The target was a type IV toxin-antitoxin system AbiEi family antitoxin domain-containing protein from Microbacterium, possibly just one domain of it: MTFTRADSALRTLRRMARTSELKRLGVTDSELTRAVRSGEVVRPRQGVYALADTQDRIVHAASHGGTVGCCAAGLLYGLWILETPPKCHVWMGTAGTPRSSCEDCHIHWDEGKVAVGAPPPVRNVILQISQCASEDTFFAALESALRQSLLRAGDLTWLVAHLPVAMRWLVAFARADADSGLE

The starting design was a 68-residue minibinder: QLTLKESFRKFFRALKEYYEENPEDPKEFAKKFFSDEKIDEFFDEYFPKGDEAGEFLKDYFKDRYRRR

This is the structural model for those sequences.
Amino acid sequence: MTFTRADSALRTLRRMARTSELKRLGVTDSELTRAVRSGEVVRPRQGVYALADTQDRIVHAASHGGTVGCCAAGLLYGLWILETPPKCHVWMGTAGTPRSSCEDCHIHWDEGKVAVGAPPPVRNVILQISQCASEDTFFAALESALRQSLLRAGDLTWLVAHLPVAMRWLVAFARADADSGLE
Amino acid sequence: QLTLKESFRKFFRALKEYYEENPEDPKEFAKKFFSDEKIDEFFDEYFPKGDEAGEFLKDYFKDRYRRR
């Protein structure tokens, strides 16, 4: 399927996409320029476009070259978050370089590669929550992720390896609880 | 009456305190703790009778363990 209009293509691509993705769908450079000028589309950074009605925190994270992280990303997955998410948490993958000045932004680096327009993998979100939210919010997020089957056994092993020692028992405890299948 | 979030926070803090008093393998701890009788004892001790959020959490954890 090909598209003439940038906004139509973006609606099929998670509402935010790289220039290369849009061009693969037939969107031209001149259409991207027109769509930004008309206010249909915004350009959070070079090479990235989003629908103009995209949430400010999502656009802002993209301007860093990252994606929304921590509790706010947890809400996007429908996790149980027991506190109001801070305004700006951004995941930059393993080694991304954020913009040099941003008051009140917390930058997260951990294993993985940012997918434009998508939150971090759930295991990364849980790790970030463990670092910046209360222990009870971490437990609630973990419990709800397991209830929704958003974490695999390998993800839990990964979490145990990356969490502070004091929190590892919660993963082992939740894993025992979640092994209620066909045993 | 507690909100669901307040009830979850209370449950977690009580669970953590209970675990830390006698640390053991978390899997074995969970087997001992998550029985209908022990869950009833725990919620009766820490939650007001008739608290809707507390009853929801009690039923949630009982149901989760009964699916084994």
């Amino acid at each position: 399927m090909t598209f003439t209009r940038a906004d139509s293509a973006l609606r099929t691509l998670r509402r935010m996409a790289r220039t290369s993705e849009l061009k693969r769908l037939g969107v031209t450079d001149s259409e991207l320029t027109r769509a930004v000028r008309s206010g249909e589309v915004v350009r959070p950074r070079q090479g990235v476009y989003a629908l103009a009605d995209t949430q400010d925190r999502i656009v802002h994270a993209a301007s860093h070259g990252g994606t929304v992280g921590c509790c706010a990303a947890g809400l996007l997955y429908g996790l149980w978050i027991l506190e109001t998410p801070p305004k700006c948490h951004v995941w930059m993958g393993t080694a991304g370089t954020p913009r040099s000045s941003c008051e009140d932004c917390h930058i997260h680096w951990d294993e993985g590669k940012v997918a434009v327009g998508a939150p971090p993998p759930v295991r990364n979100v849980i790790l970030q929550i463990s670092q910046c939210a209360s222990e009870d919010t971490f437990f609630a997020a973990l419990e709800s992720a397991l209830r929704q089957s958003l974490l695999r056994a390998g993800d839990l092993t990964w979490l145990v390896a990356h969490l502070p020692v004091a929190m590892r028992w919660l993963v082992a405890f939740a894993r025992a609880d979640a092994d209620s299948g066909l045993e | 009456q507690l909100t669901l979030k307040e009830s979850f926070r209370k449950f977690f803090r009580a669970l953590k305190e209970y675990y830390e008093e006698n640390p053991e393998d978390p899997k074995e701890f969970a087997k001992k703790f998550f029985s209908d009788e022990k869950i009833d004892e725990f919620f009766d001790e820490y939650f007001p009778k008739g608290d809707e959020a507390g009853e929801f959490l009690k039923d949630y954890f009982k149901d989760r363990y009964r699916r084994r």

The site comprised a target loop (Trp80 to Glu83) and helical stretches around Glu135 to Arg147 and Trp169 to Asp177, mixing aromatic and charged side chains. Below, residues numbered up to 68 are the binder's, and all higher numbers are the target's. Every structure and change in binding described here was predicted, not measured.

## Design 1: Lys5→Tyr + Lys16→His + Arg68→His

In the starting design, Lys5 rested on the target's Leu82, Lys16 paired with Glu135 and lay against Trp169, and Arg68 hydrogen-bonded to the Ala176 backbone and touched Ser180. Computed binding went down. No reliable pose emerged, so the edits could not be assessed separately.

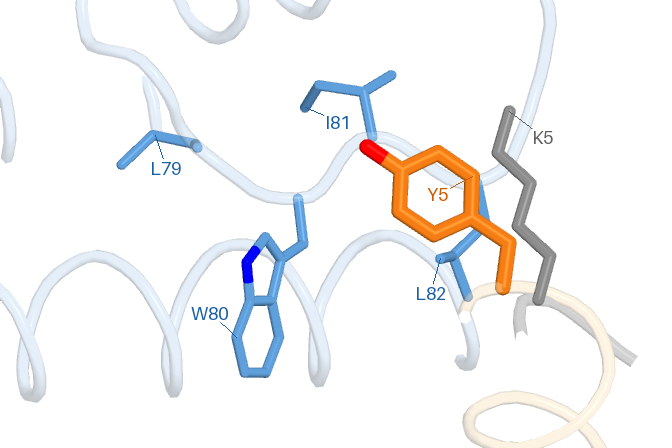
Lys5→Tyr near Trp80, Ile81 and Leu82, with the old side chain gray, the new one orange and target residues blue. Each close-up shows one of several predicted models, with close polar atoms joined by dashes; some don't hold up in repeat predictions, and the text doesn't count them.

## Design 2: Arg9→Leu

Arg9 formed a salt bridge with the target's Asp136 and a hydrogen bond to the Leu82 backbone, packing against both residues. The edit was computed to be unfavorable, again without a dependable pose. A leucine side chain can make neither polar bond, so arginine probably helped anchor the first helix.

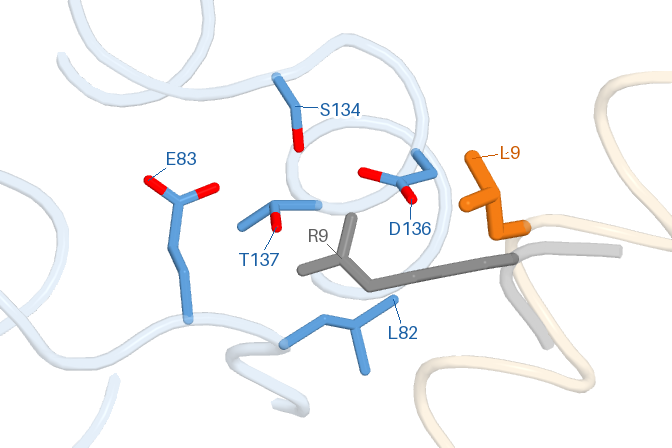
Arg9→Leu near the target's Leu82, Glu83 and Asp136.

## Design 3: Lys5→Tyr

This time only Lys5, which leaned on Leu82, was replaced. Computed binding was essentially unchanged. Tyrosine made the same contact, suggesting that either a ring or lysine's hydrocarbon stem could serve. The starting design remained the running best.

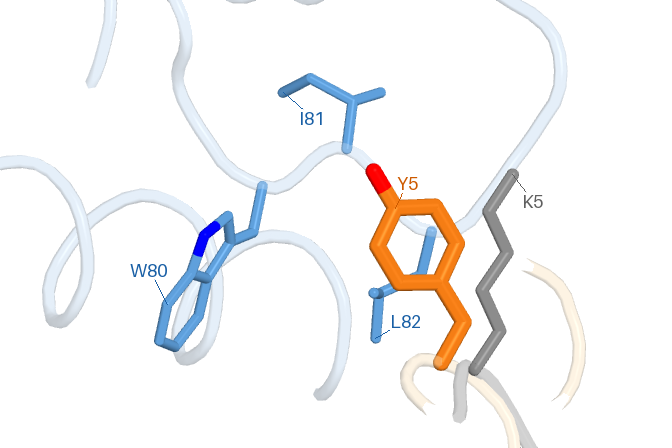
Lys5→Tyr beside the target's Trp80, Ile81 and Leu82.

## Design 4: Tyr19→Phe + Arg64→Gly

Tyr19 lay against Trp169, while Arg64 formed salt bridges with Glu143 and Asp177 and hydrogen-bonded to the Ala174 backbone. The pair was computed to be unfavorable. Phe19 kept its contact, but Gly64 only grazed the target, and the first helix lost some packing. Removing arginine from that acidic patch was the likelier cause.

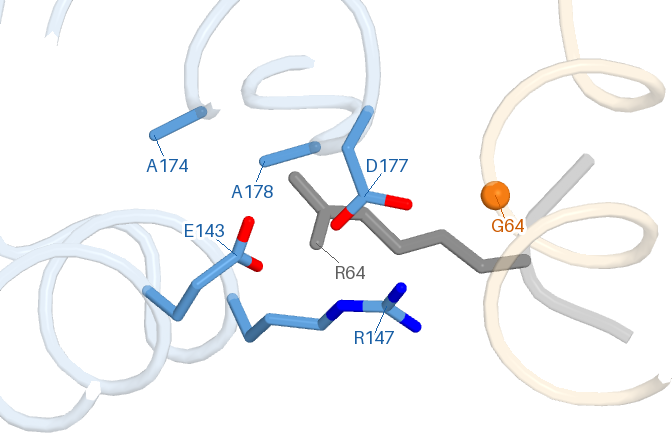
Arg64→Gly near the target's Glu143, Ala174 and Asp177.

## Design 5: Leu4→Phe + Asp63→Glu

Neither Leu4 nor Asp63 had a persistent target contact. Computed binding went up sharply, making this the running best. Phe4 now lay against Trp80, as did the binder's Phe56, and Leu15 reached Phe139. Glu63 made no lasting contact in this model. An aromatic cluster around Trp80 plausibly explained the gain, though neither edit was tried alone.

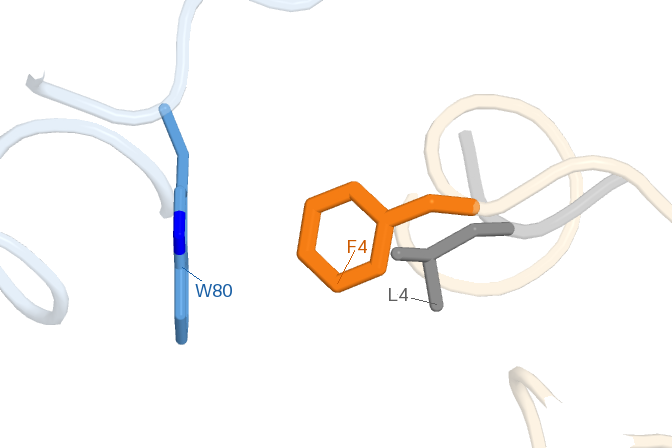
Leu4→Phe beside the target's Trp80.

## Design 6: Lys5→Glu + Phe12→Leu + Arg68→Ile

Lys5 touched Leu82, Phe12 nestled among Glu135, Asp136, Phe139 and Leu170, and Arg68 now only brushed Ala176 and Asp177. Together the edits were computed to be strongly unfavorable. Glu5 still met Leu82 and Ile68 settled against Ala176 and Asp177, but Leu12 lost Glu135 and Leu170. Poorer filling may have combined with a more negative charge facing an acidic site.

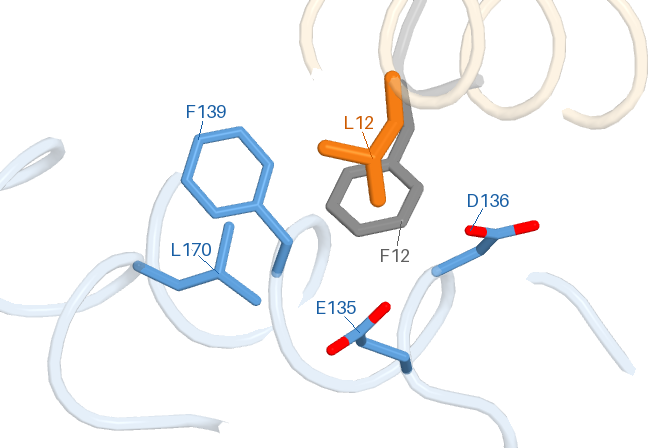
Phe12→Leu among the target's Glu135, Asp136, Phe139 and Leu170.

## Design 7: Arg64→Thr + Arg68→Phe

Arg64 held Glu143, Asp177 and the Ala174 backbone, whereas Arg68 skimmed the surface. Computed binding went down. Thr64 touched only Arg175, and Phe68 hardly engaged the target. As with glycine, a short, uncharged residue at 64 gave up the salt bridges, which probably drove the loss.

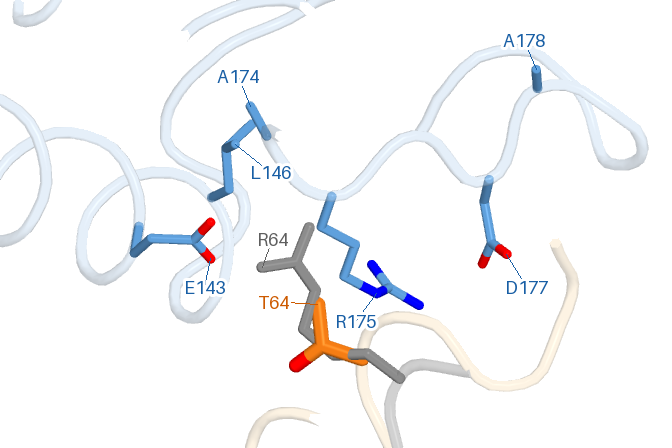
Arg64→Thr near the target's Glu143, Arg175 and Asp177.

## Design 8: Tyr60→His

Tyr60 lay against Trp80 and Arg147 and hydrogen-bonded to the side chain and backbone of Glu143. The edit was computed to be favorable and joined the running best. His60 kept the packing and hydrogen-bonded to both Glu143 and Arg147, while the binder's Phe56 also reached Arg147. Histidine can donate and accept hydrogen bonds through its compact ring, which seemed to suit these oppositely charged neighbors.

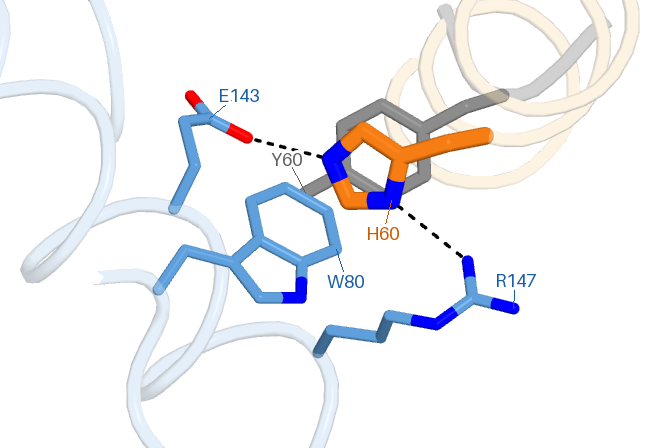
Tyr60→His among the target's Trp80, Glu143 and Arg147.

## Design 9: Glu17→Lys + Tyr18→Glu + Phe34→Tyr

Glu17 and Tyr18 had no regular target partner, and Phe34 rested on Phe173. Computed binding went up, and all three edits were carried into the running best. Tyr34 stayed on Phe173 and the binder's Phe33 joined it, though Pro26 lost touch with that ring. Lys17 and Glu18 remained out of contact. These small rearrangements did not clearly explain the gain.

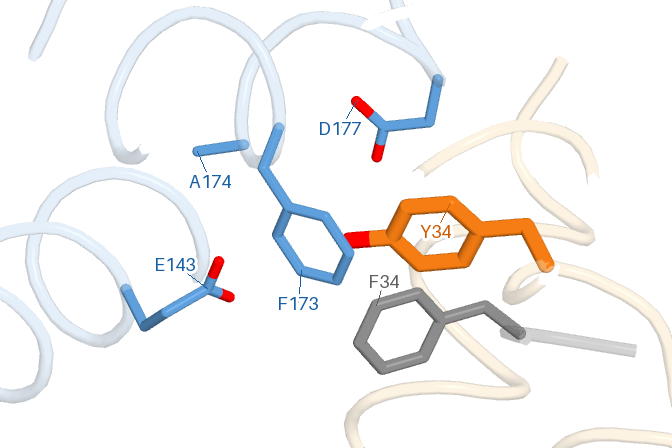
Phe34→Tyr near the target's Glu143, Phe173 and Asp177.

## Design 10: Ser7→Ala + Glu24→Leu + Phe47→Leu

None of the original residues consistently touched the target. The set was computed to be neutral and was not kept. The replacements also stayed clear of the interface, which probably explained the indifference, despite some reshuffling around Trp169 and Phe173.

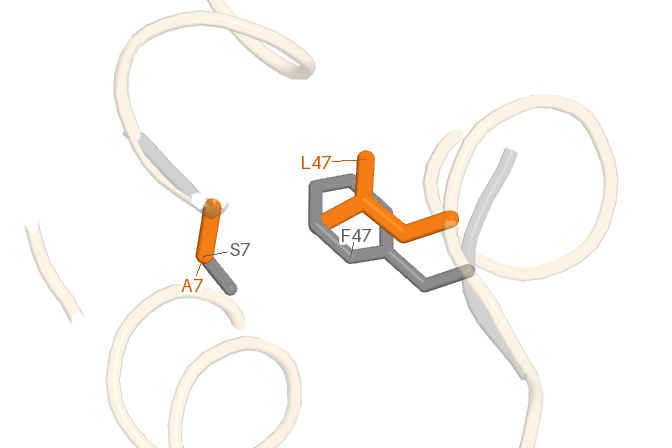
Ser7→Ala and Phe47→Leu, with no target residue near enough to draw.

## Design 11: Tyr19→Phe + Tyr34→Trp

Tyr19 sat on Trp169 and Tyr34 on Phe173. Computed binding held about level, so the running best stood. Phe19 preserved its contact, suggesting that the hydroxyl was dispensable. Trp34 kept Phe173, hydrogen-bonded to its backbone and reached Asp177, while Lys16 slipped off Trp169. Extra contacts thus brought no net predicted benefit.

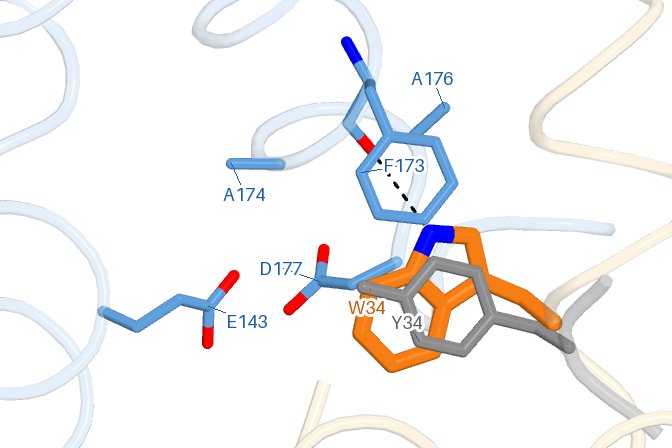
Tyr34→Trp near the target's Phe173 and Asp177.

## Design 12: Phe12→Leu

Phe12, still seated among Glu135, Asp136, Phe139 and Leu170, was now edited alone. The change was computed to be unfavorable. Leu12 again fell short of Leu170, and Leu15 lost Phe139. The full ring was apparently needed to span this patch. The drop was smaller than in design 6, hinting that the other edits there had added to it, although the backgrounds differed.

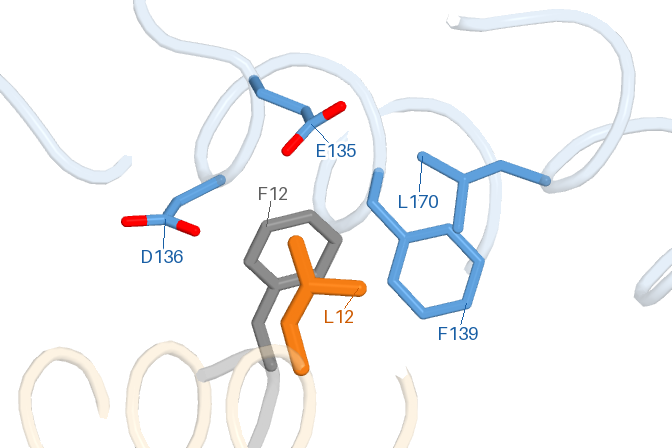
Phe12→Leu with the target's Glu135, Asp136, Phe139 and Leu170.

## Design 13: Leu15→Glu + Lys27→Arg + Arg68→Gln

Leu15 bridged the target's Phe139 and Phe173, Lys27 had no stable partner, and Arg68 grazed Asp177 and Gly181. Computed binding went down steeply. The pose shifted, none of the new residues held a contact, and Arg64 lost Leu146 and the Ala174 backbone. The likeliest cause was Glu15, since burying a carboxylate between aromatic rings is costly.

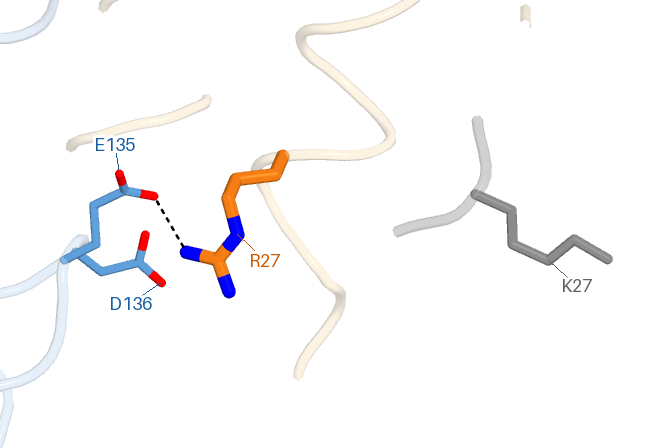
Lys27→Arg with the target's Glu135 and Asp136, the old binder overlaid on the new pose.

## Design 14: Leu15→Met

Here the only edit was to Leu15, between Phe139 and Phe173. It was computed to be unfavorable. Met15 kept both contacts and added Trp169, so the contacts did not account for the result. Leucine's branched, less flexible side chain may simply have fitted better.

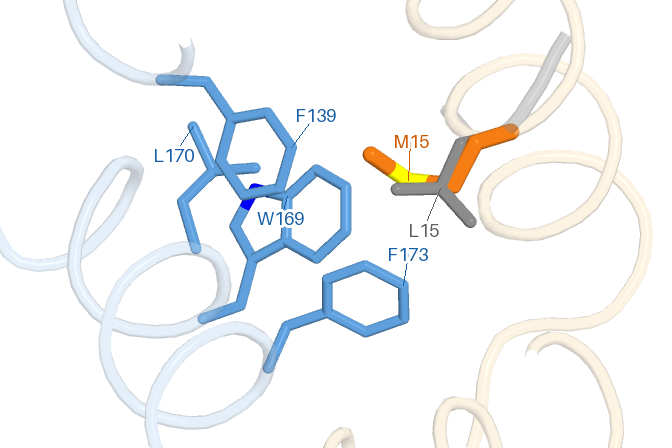
Leu15→Met among the target's Phe139, Trp169 and Phe173.

## Design 15: Lys27→Leu + Phe33→Pro

Lys27 made no sustained contact, while Phe33, in the second helix, pressed on Phe173. Computed binding went down by a wide margin. Leu27 just brushed Ala172, and Pro33 lost the target. Proline removed an aromatic ring and, lacking a backbone NH, may have distorted the helix, making it the stronger suspect.

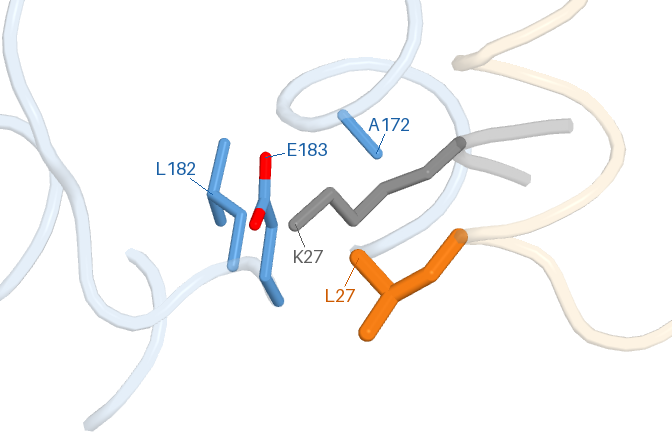
Lys27→Leu near the target's Ala172, Leu182 and Glu183, the old binder overlaid on the new pose.

## Design 16: Arg68→His

The terminal Arg68 only skirted Asp177 and Gly181. Computed binding stayed about the same, and the edit was not kept. His68 had no persistent contact, consistent with a loosely held tail. With Lys5→Tyr also neutral alone, Lys16→His and its loss of the charge facing Glu135 became the leading suspect in design 1, though it was never isolated.

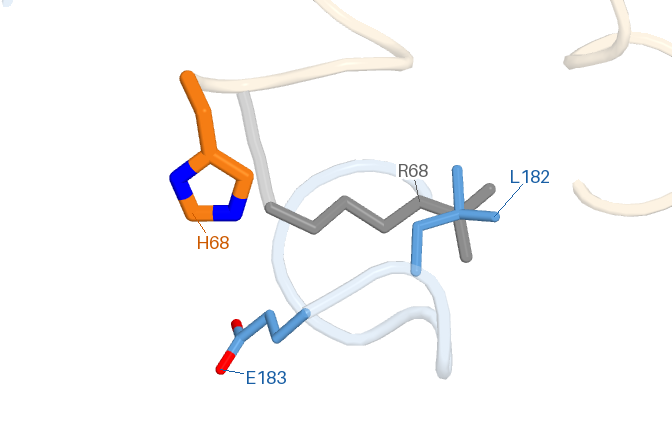
Arg68→His near the target's Leu182 and Glu183, the old binder overlaid on the new pose.

## The overall best and what the target favors

The overall best was design 9, carrying Leu4→Phe + Glu17→Lys + Tyr18→Glu + Phe34→Tyr + Tyr60→His + Asp63→Glu: QLTFKESFRKFFRALKKEYEENPEDPKEFAKKFYSDEKIDEFFDEYFPKGDEAGEFLKDHFKERYRRR

Its computed binding was far above that of the start, with a confidently predicted interface. In this model Glu63 formed a salt bridge with Arg147, so it may have contributed too.

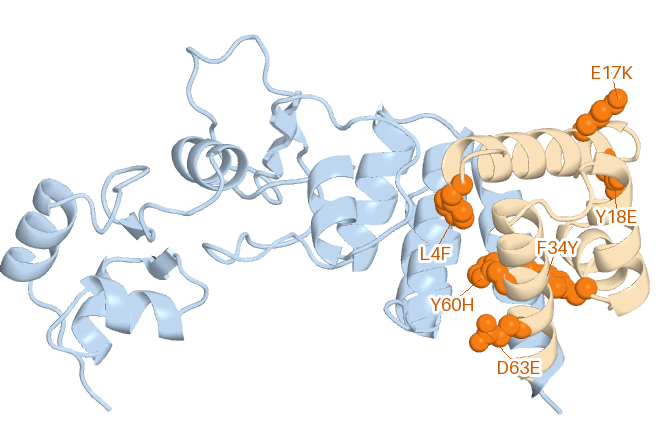
The final complex, with the target pale blue, the binder pale orange and side chains that differ from the start as orange spheres.

The predictions favored a hydrophobic core on the target's aromatic residues. Phe4, Phe8 and Phe56 covered Trp80, Phe12 spanned Phe139 and Leu170, and Leu15 bridged Phe139 and Phe173. Phe29, Phe33 and Tyr34 surrounded Phe173, while an aromatic ring at 19 met Trp169.

Around that core, they favored long, positive side chains facing the target's acids: Arg9 at Asp136, Arg64 at Glu143 and, less certainly, Lys16 at Glu135. Between Glu143 and Arg147, histidine at 60 was preferred to tyrosine. Positions 5, 19, 34 and 68 tolerated some substitution.

The predictions argued against replacing Arg9 with leucine, shrinking Phe12 or swapping Leu15 for methionine. From combined edits, they also cautioned against a short, uncharged residue at 64, a charge at 15 and proline at 33.